An arginine near the C-terminus of adenine phosphoribosyltransferase from Parasynechococcus marenigrum marks this site, where charged side chains surround a patch of alanines and branched nonpolar residues. A 74-residue minibinder covers the site, mainly with its first and third helices. Every structure and every effect on binding described here is computed, not measured.

Target sequence: MDLQTYIRSIPDFPKPGILFRDINPLLRNPAAMVEVMRRLGAICDAVQPDLIVGIESRGFIVGTPLALQRSLGFVPVRKPGKLPGAVIGVDYALEYGTDRLEIQSDALTGNPRVLVVDDLLATGGTAAATGSLVRAAGGELVGFAFVIELEPLGGRSALPDEVLAESLIRYP

Starting binder: GLSEEELKKRLKRFEQMVKEFREKVKNSDDPEKVLAEMLEQLRKEFPDNPYLESYMQLMEVVYEIQIEEKREAQ

Predicted complex (target, then binder):
């Protein structure tokens, strides 16, 4: 199945000069989502995680079904102020300014193996920050899985070299 | 069974094989042969690894993705 046929490209969204890769047609198609889960599941089985970490918000959409299908727990990473209780945070650079991600401080007790899941790998800033956050919270980072990768933005280079990173659809 | 330390080393080796495999499939006129050779190499390098079947399944998925990418790139 060619998953790329289910991705819509929208120019100038959300800002001028951006070519947005819209996964919503893929999410609406049951056969395409079964294939997404099969491919993400193969990544998951190769790295044998104890938990899935999903990045807000589209990482929840693909990470939660994967976790359920593989009988794993799911742990969200969110923007500041969204998680209850004590959190660990990391700041990371943007083109203009900084941003921040948080995980609950007790979420990775026992040094679990973690697969980080998101819908998109672009510059890699968010994914790299999440990998650092997983390690700071006591987890062992064993892999990354993405639905889409924008190869020209070089995000794969921002990720740790020793950790498997796979994307189901790559745009040159 | 393999120890945790040995499994980590095997996963790192497997990750490198995935990188090499993508390039071989991308540049090959006979990518099905490249896949068959890679699956045989996995059996030879990881004969007692309890995750061998999982490694082979992921390599088939990587193959499918790479073939789809080649088709879209023309």
């Amino acid at each position: 199945m060619d998953l790329q046929t289910y991705i819509r490209s929208i120019p100038d969204f959300p800002k001028p000069g951006i070519l947005f890769r819209d996964i919503n047609p893929l999410l609406r198609n049951p056969a395409a989502m079964v294939e997404v889960m099969r491919r993400l599941g193969a990544i998951c089985d190769a790295v044998q995680p104890d938990l899935i970490v999903g990045i807000e918000s589209r990482g929840f959409i693909v990470g939660t079904p994967l976790a359920l299908q593989r009988s794993l727990g799911f742990v969200p990473v969110r923007k500041p102020g969204k998680l209850p209780g004590a959190v660990i945070g990391v700041d990371y650079a943007l083109e203009y300014g900084t941003d921040r991600l948080e995980i609950q401080s007790d979420a990775l007790t026992g040094n679990p193996r973690v697969l980080v899941v998101d819908d998109l790998l672009a510059t890699g800033g968010t994914a790299a920050a999440t990998g650092s956050l997983v390690r700071a919270a006591g987890g062992e980072l064993v892999g990354f899985a993405f639905v889409i990768e924008l190869e020209p933005l070089g995000g794969r280079s921002a990720l740790p070299d020793e950790v498997l990173a796979e994307s189901l659809i790559r745009y040159p | 069974g393999l120890s945790e330390e040995e499994l980590k080393k095997r996963l790192k080796r497997f990750e490198q094989m995935v990188k090499e495999f993508r390039e071989k499939v991308k540049n090959s006129d006979d990518p099905e042969k490249v896949l068959a050779e890679m699956l045989e190499q996995l059996r030879k390098e990881f004969p007692d690894n309890p995750y061998l079947e999982s490694y082979m399944q992921l390599m088939e998925v990587v193959y499918e993705i790479q073939i789809e990418e080649k088709r879209e790139a023309q």

Each mutant makes a swap in the binder and is compared with its parent, the best design so far.

## Leu11Tyr

Leu11Tyr is predicted to bind far worse than the starting design. Leu11, on the first helix, rests against the target's Val47, whereas the tyrosine mutant cannot be placed on the target reliably. The larger ring probably does not fit the space that leucine occupies, and leucine stays.

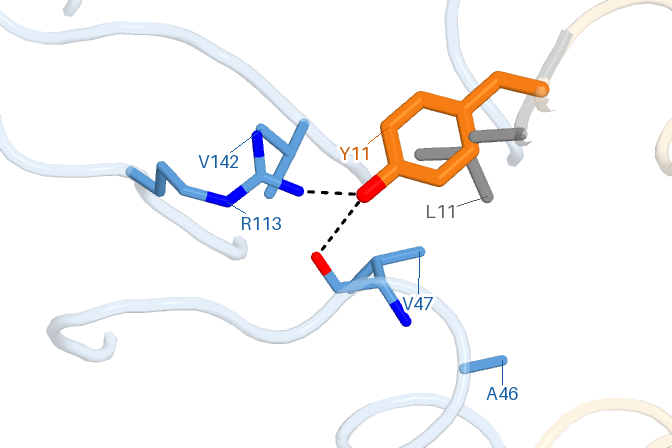
Leu11Tyr, with the old side chain in gray, the new one in orange, and target residues Ala46, Val47, Arg113 and Val142 in blue. Dashes in these pictures mark polar contacts in a single prediction; the discussion ignores those that don't recur across predictions.

## Ile65Asp

With Ile65Asp, predicted binding is much weaker. Ile65, on the third helix, makes a nonpolar contact with the target's Leu168. The mutant's binding arrangement is uncertain, but a short, charged side chain would likely give up that packing and be costly to pull out of water. The swap is dropped.

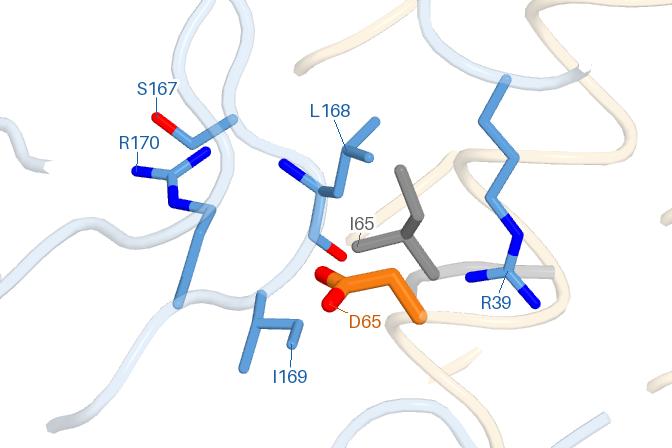
Ile65Asp beside target residues Arg39, Leu168 and Arg170.

## Glu72Arg

Glu72Arg is predicted to bind better and becomes the best design so far. Near the end of the third helix, the glutamate touches the target's Gln4 but lies close to the similarly charged Asp2. Arginine forms a salt bridge with Asp2, keeps the contact with Gln4 and adds a hydrogen bond to it. The binder's Glu69 also no longer sits close to the target's Glu151. Turning repulsion into attraction plausibly explains the gain.

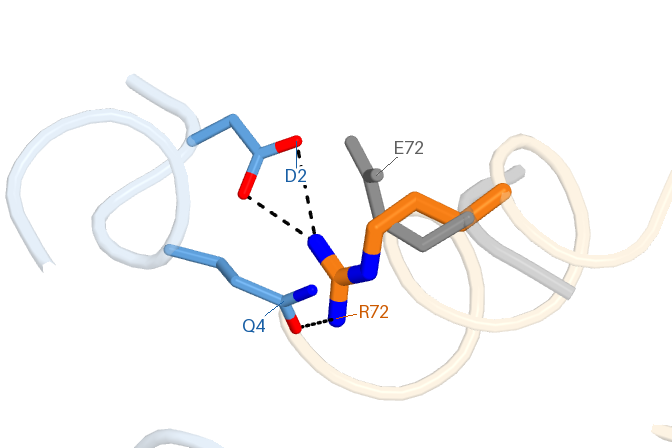
Glu72Arg with target residues Asp2 and Gln4.

## Arg72Gln

Arg72Gln is predicted to bind more weakly. Glutamine still touches the target's Gln4 but loses the hydrogen bond to it, and the salt bridge with Asp2 becomes a hydrogen bond. Nearby, the binder's Glu69 loses its packing against the target's Arg170 and again approaches Glu151. A neutral polar group seems unable to match a positive charge here, so Arg72 is retained.

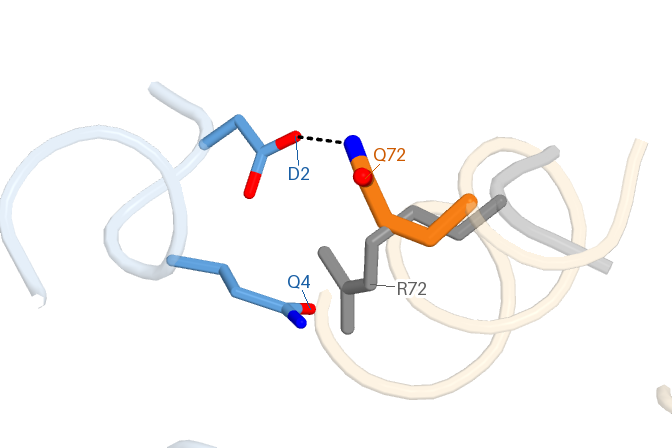
Arg72Gln with target residues Asp2 and Gln4.

## Glu68Lys

Glu68Lys is expected to hurt binding badly. One turn before Arg72, Glu68 also lies near the target's Asp2, but it forms a salt bridge with the target's Arg39. The lysine mutant yields no dependable model of the complex. Losing the bridge and facing Arg39 with a positive charge probably outweighs any attraction to Asp2. Glu68 stays.

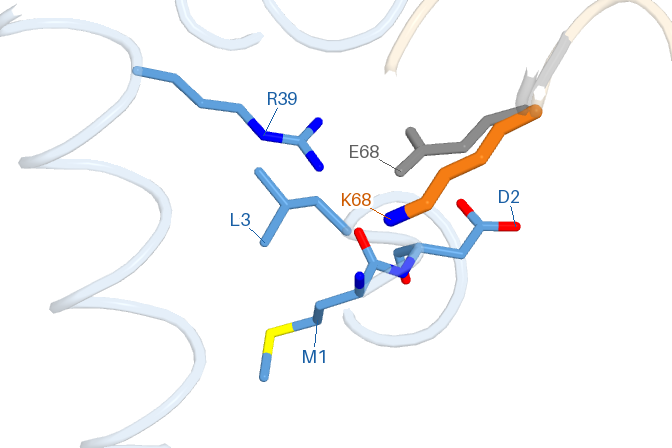
Glu68Lys laid onto the earlier design's pose, with target residues Met1, Asp2, Leu3 and Arg39.

## Tyr55Pro

Predicted binding is far weaker for Tyr55Pro, which is set aside. Tyr55 lies against the target's Ala46, and with proline the binder's position becomes uncertain. Proline removes the aromatic ring and lacks a backbone amide hydrogen, so it could both cost the contact and distort the early part of the third helix.

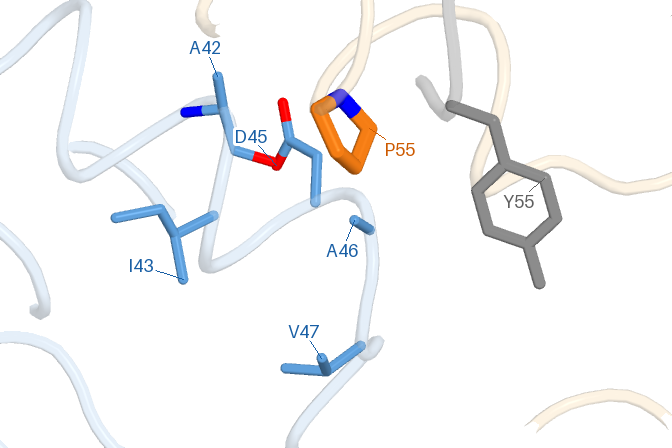
Tyr55Pro overlaid on the earlier design's pose, near target residues Asp45, Ala46 and Val47.

## Glu64Arg

Glu64Arg is predicted to bind much worse and is not kept. On the third helix, Glu64 forms a salt bridge with the target's Arg38 while sitting near its Glu35. Arginine might seem a good partner for Glu35, yet no reliable bound arrangement emerges. The pairing with Arg38 appears to matter more than the nearby like charge.

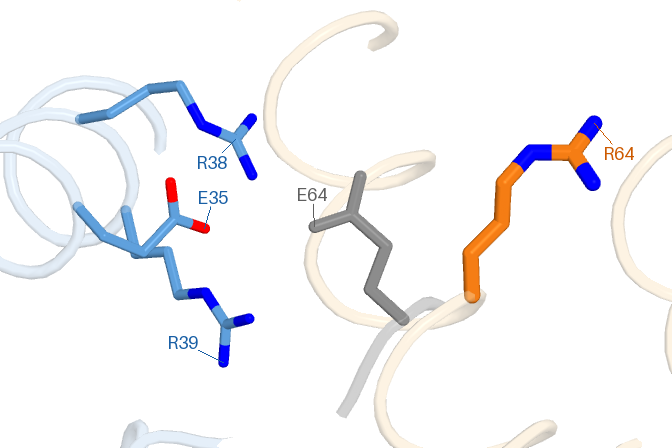
Glu64Arg laid onto the earlier design's pose, with target residues Glu35, Arg38 and Arg39.

## Leu7Lys

Leu7Lys is expected to hurt binding greatly, so leucine remains. Leu7, on the first helix, only grazes the target's Arg113, and the mutant has no trustworthy placement. So slight a contact does not explain the loss, although repulsion from Arg113 or a disturbance of the binder's own fold could contribute.

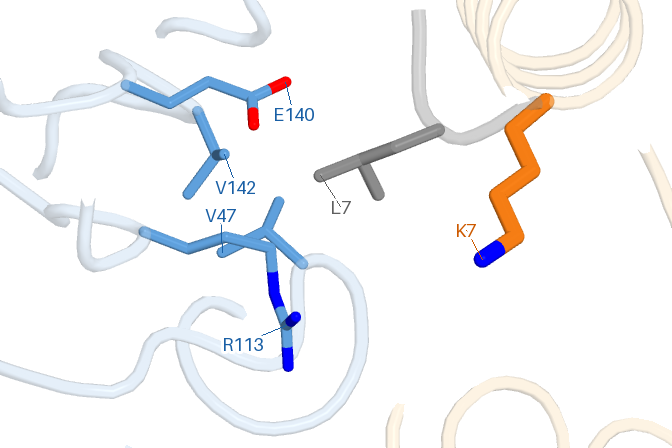
Leu7Lys overlaid on the earlier design's pose, with target residues Val47, Arg113, Glu140 and Val142.

## Ile65Glu

Ile65Glu is predicted to bind far more weakly. As with aspartate, replacing the isoleucine that meets the target's Leu168 leaves the complex poorly defined. The longer acid offers no rescue, which suggests that the trouble is a negative charge at a nonpolar contact rather than a lack of reach. Ile65 stays.

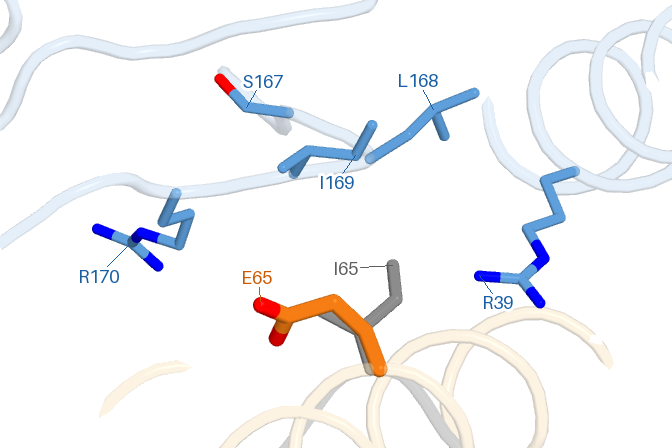
Ile65Glu beside target residues Arg39, Leu168 and Arg170.

## Glu15Val

With Glu15Val, predicted binding is much stronger, and the swap joins Arg72 in the best design so far. In the parent, this first-helix glutamate leans on Leu164 in a target loop, whereas valine meets both Val163 and Leu164. The binder's Leu58 now reaches Leu164 too, and its Lys19 gains a salt bridge with the target's Asp161 and a hydrogen bond to that residue's backbone. A compact nonpolar side chain seems to let the loop settle against the binder, helping its neighbours engage as well.

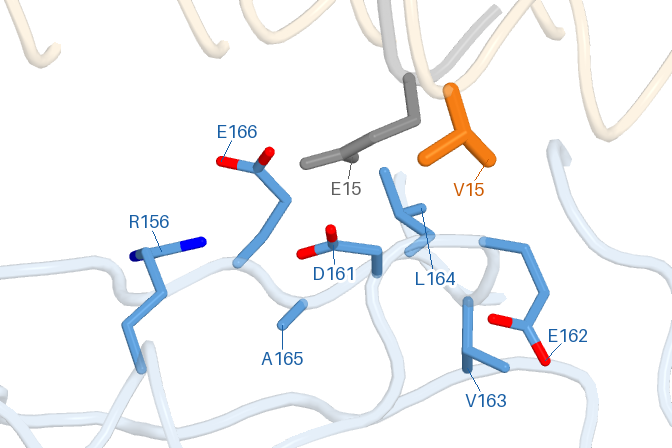
Glu15Val with target residues including Asp161, Val163, Leu164 and Glu166.

## Gln57Asn

Gln57Asn leaves predicted binding about the same and is not carried forward. At this third-helix position, either amide merely brushes the target's Ala42, so shortening the side chain probably changes little at the interface.

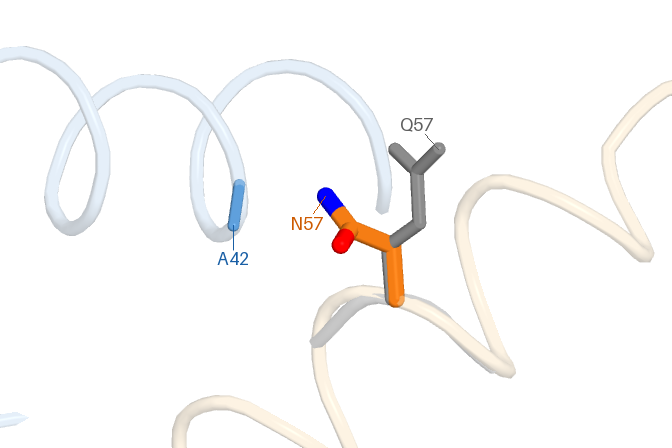
Gln57Asn beside target residue Ala42.

## Glu64Arg with Val15 present

Made again in the design that carries Val15, Glu64Arg is still predicted to bind far worse. The salt bridge with the target's Arg38 is gone, and arginine makes only a glancing contact with Arg39, without pairing with Glu35. The binder's Ile65 also loses contact with Arg39. This supports the idea that the target's arginines favor an acid here, and Glu64 is kept.

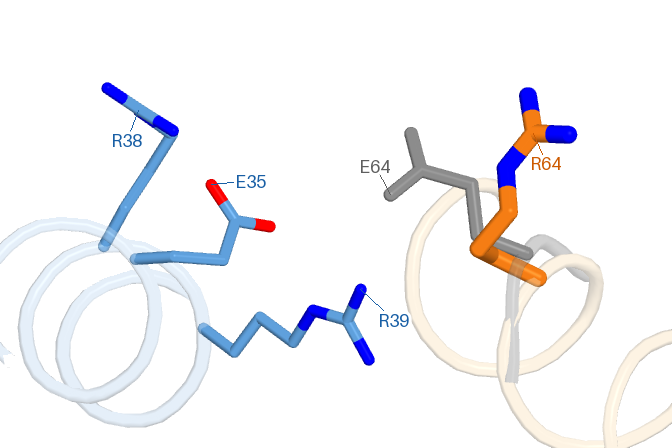
Glu64Arg with target residues Glu35, Arg38 and Arg39.

## Val61Glu

Val61Glu is predicted to bind much more weakly and is discarded. Val61, on the third helix, nestles against the target's Arg39 and Ala42. Glutamate trades that packing for a salt bridge with the target's Arg38, while the binder's Glu64 loses its own bridge to Arg38 and its proximity to Glu35. The binder's Leu58 also parts from the target's Leu164. The new ion pair apparently just displaces an existing one, at the cost of nonpolar contact.

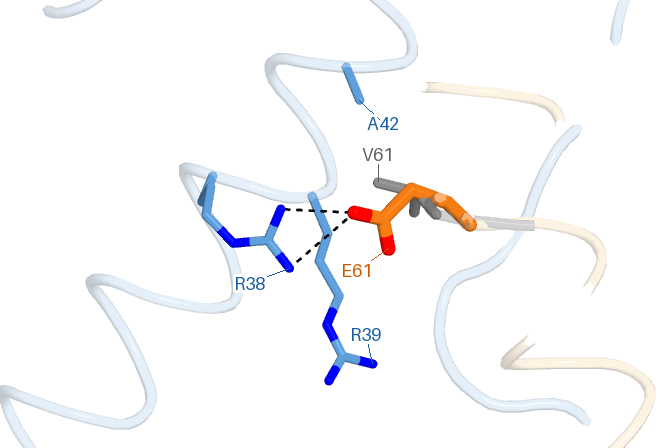
Val61Glu with target residues Arg38, Arg39 and Ala42.

## Val15Asp

Predicted binding is far weaker with Val15Asp, so valine stays. Aspartate still touches the target's Leu164, but it loses Val163 and brings a negative charge near Glu166. The links from the binder's Lys19 to Asp161 and from its Leu58 to Leu164 disappear, although its Phe14 gains contact with Leu164. Both acids fare much worse than valine, pointing to a preference for a nonpolar side chain.

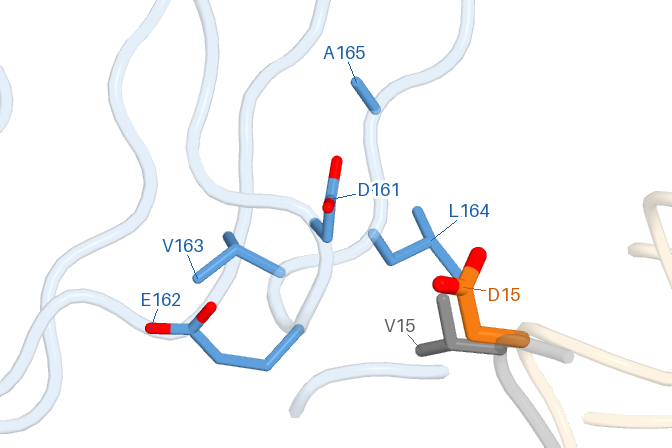
Val15Asp beside target residues Asp161 through Ala165.

## Arg10His

Arg10His is predicted to bind more tightly and is carried forward. Neither arginine nor histidine at this first-helix position stays in touch with the target, so the contacts do not explain the gain.

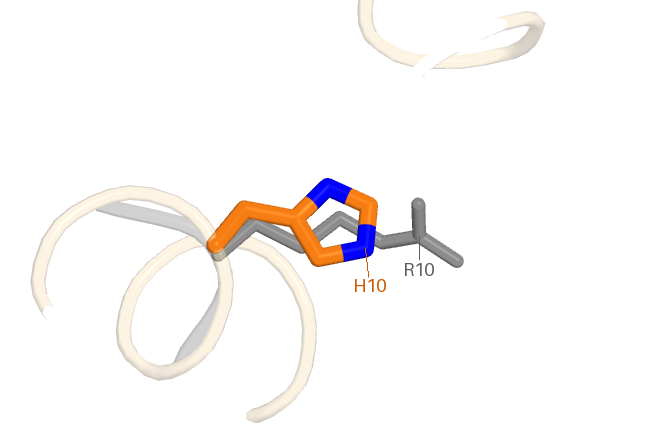
Arg10His, with no target residue close enough to be drawn.

## The resulting design

The best design overall is Arg10His/Glu15Val/Glu72Arg. It is predicted to bind far better than the starting design, and its interface is modelled with confidence.

Final binder: GLSEEELKKHLKRFVQMVKEFREKVKNSDDPEKVLAEMLEQLRKEFPDNPYLESYMQLMEVVYEIQIEEKRRAQ

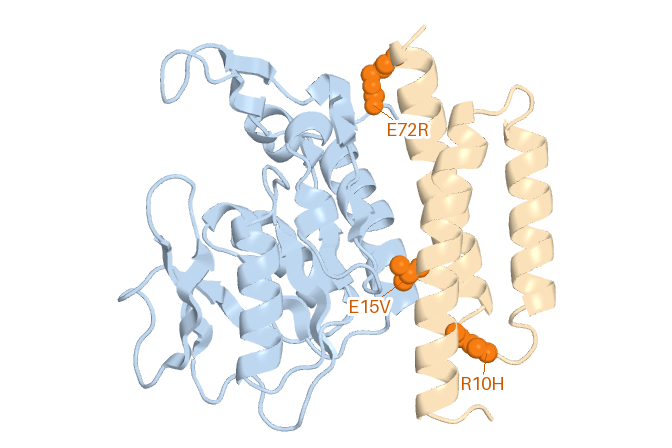
The whole final complex, with the target in pale blue, the binder in pale orange, and the side chains that differ from the start as orange spheres.

The predictions favor a nonpolar centre. On the binder's first helix, that means a compact hydrophobic residue at position 15 against the target's Val163 and Leu164, with Leu7 and Leu11 retained. On the third helix, Tyr55, Val61 and Ile65 meet the target's Ala46, Arg39 and Leu168, respectively. The binder's Leu58 spans the target's Ala42, Ile43, Ala46 and Leu164, though no mutant tests it.

Around that centre, the predictions favor matched charges: acids at binder positions 64 and 68 for the target's Arg38 and Arg39, and arginine at 72 for its Asp2 and Gln4. Modelled but untested salt bridges join the binder's Lys8, Lys19, Arg22 and Glu69 to the target's Glu140, Asp161, Glu166 and Arg170, in that order. Histidine is preferred to arginine at 10 for no evident reason.

They disfavor acids at binder positions 15, 61 and 65, lysine at 7, tyrosine at 11 and proline at 55. They also argue against reversing a charge to escape a like-charged neighbour when that residue already holds a salt bridge, as at 64 and 68.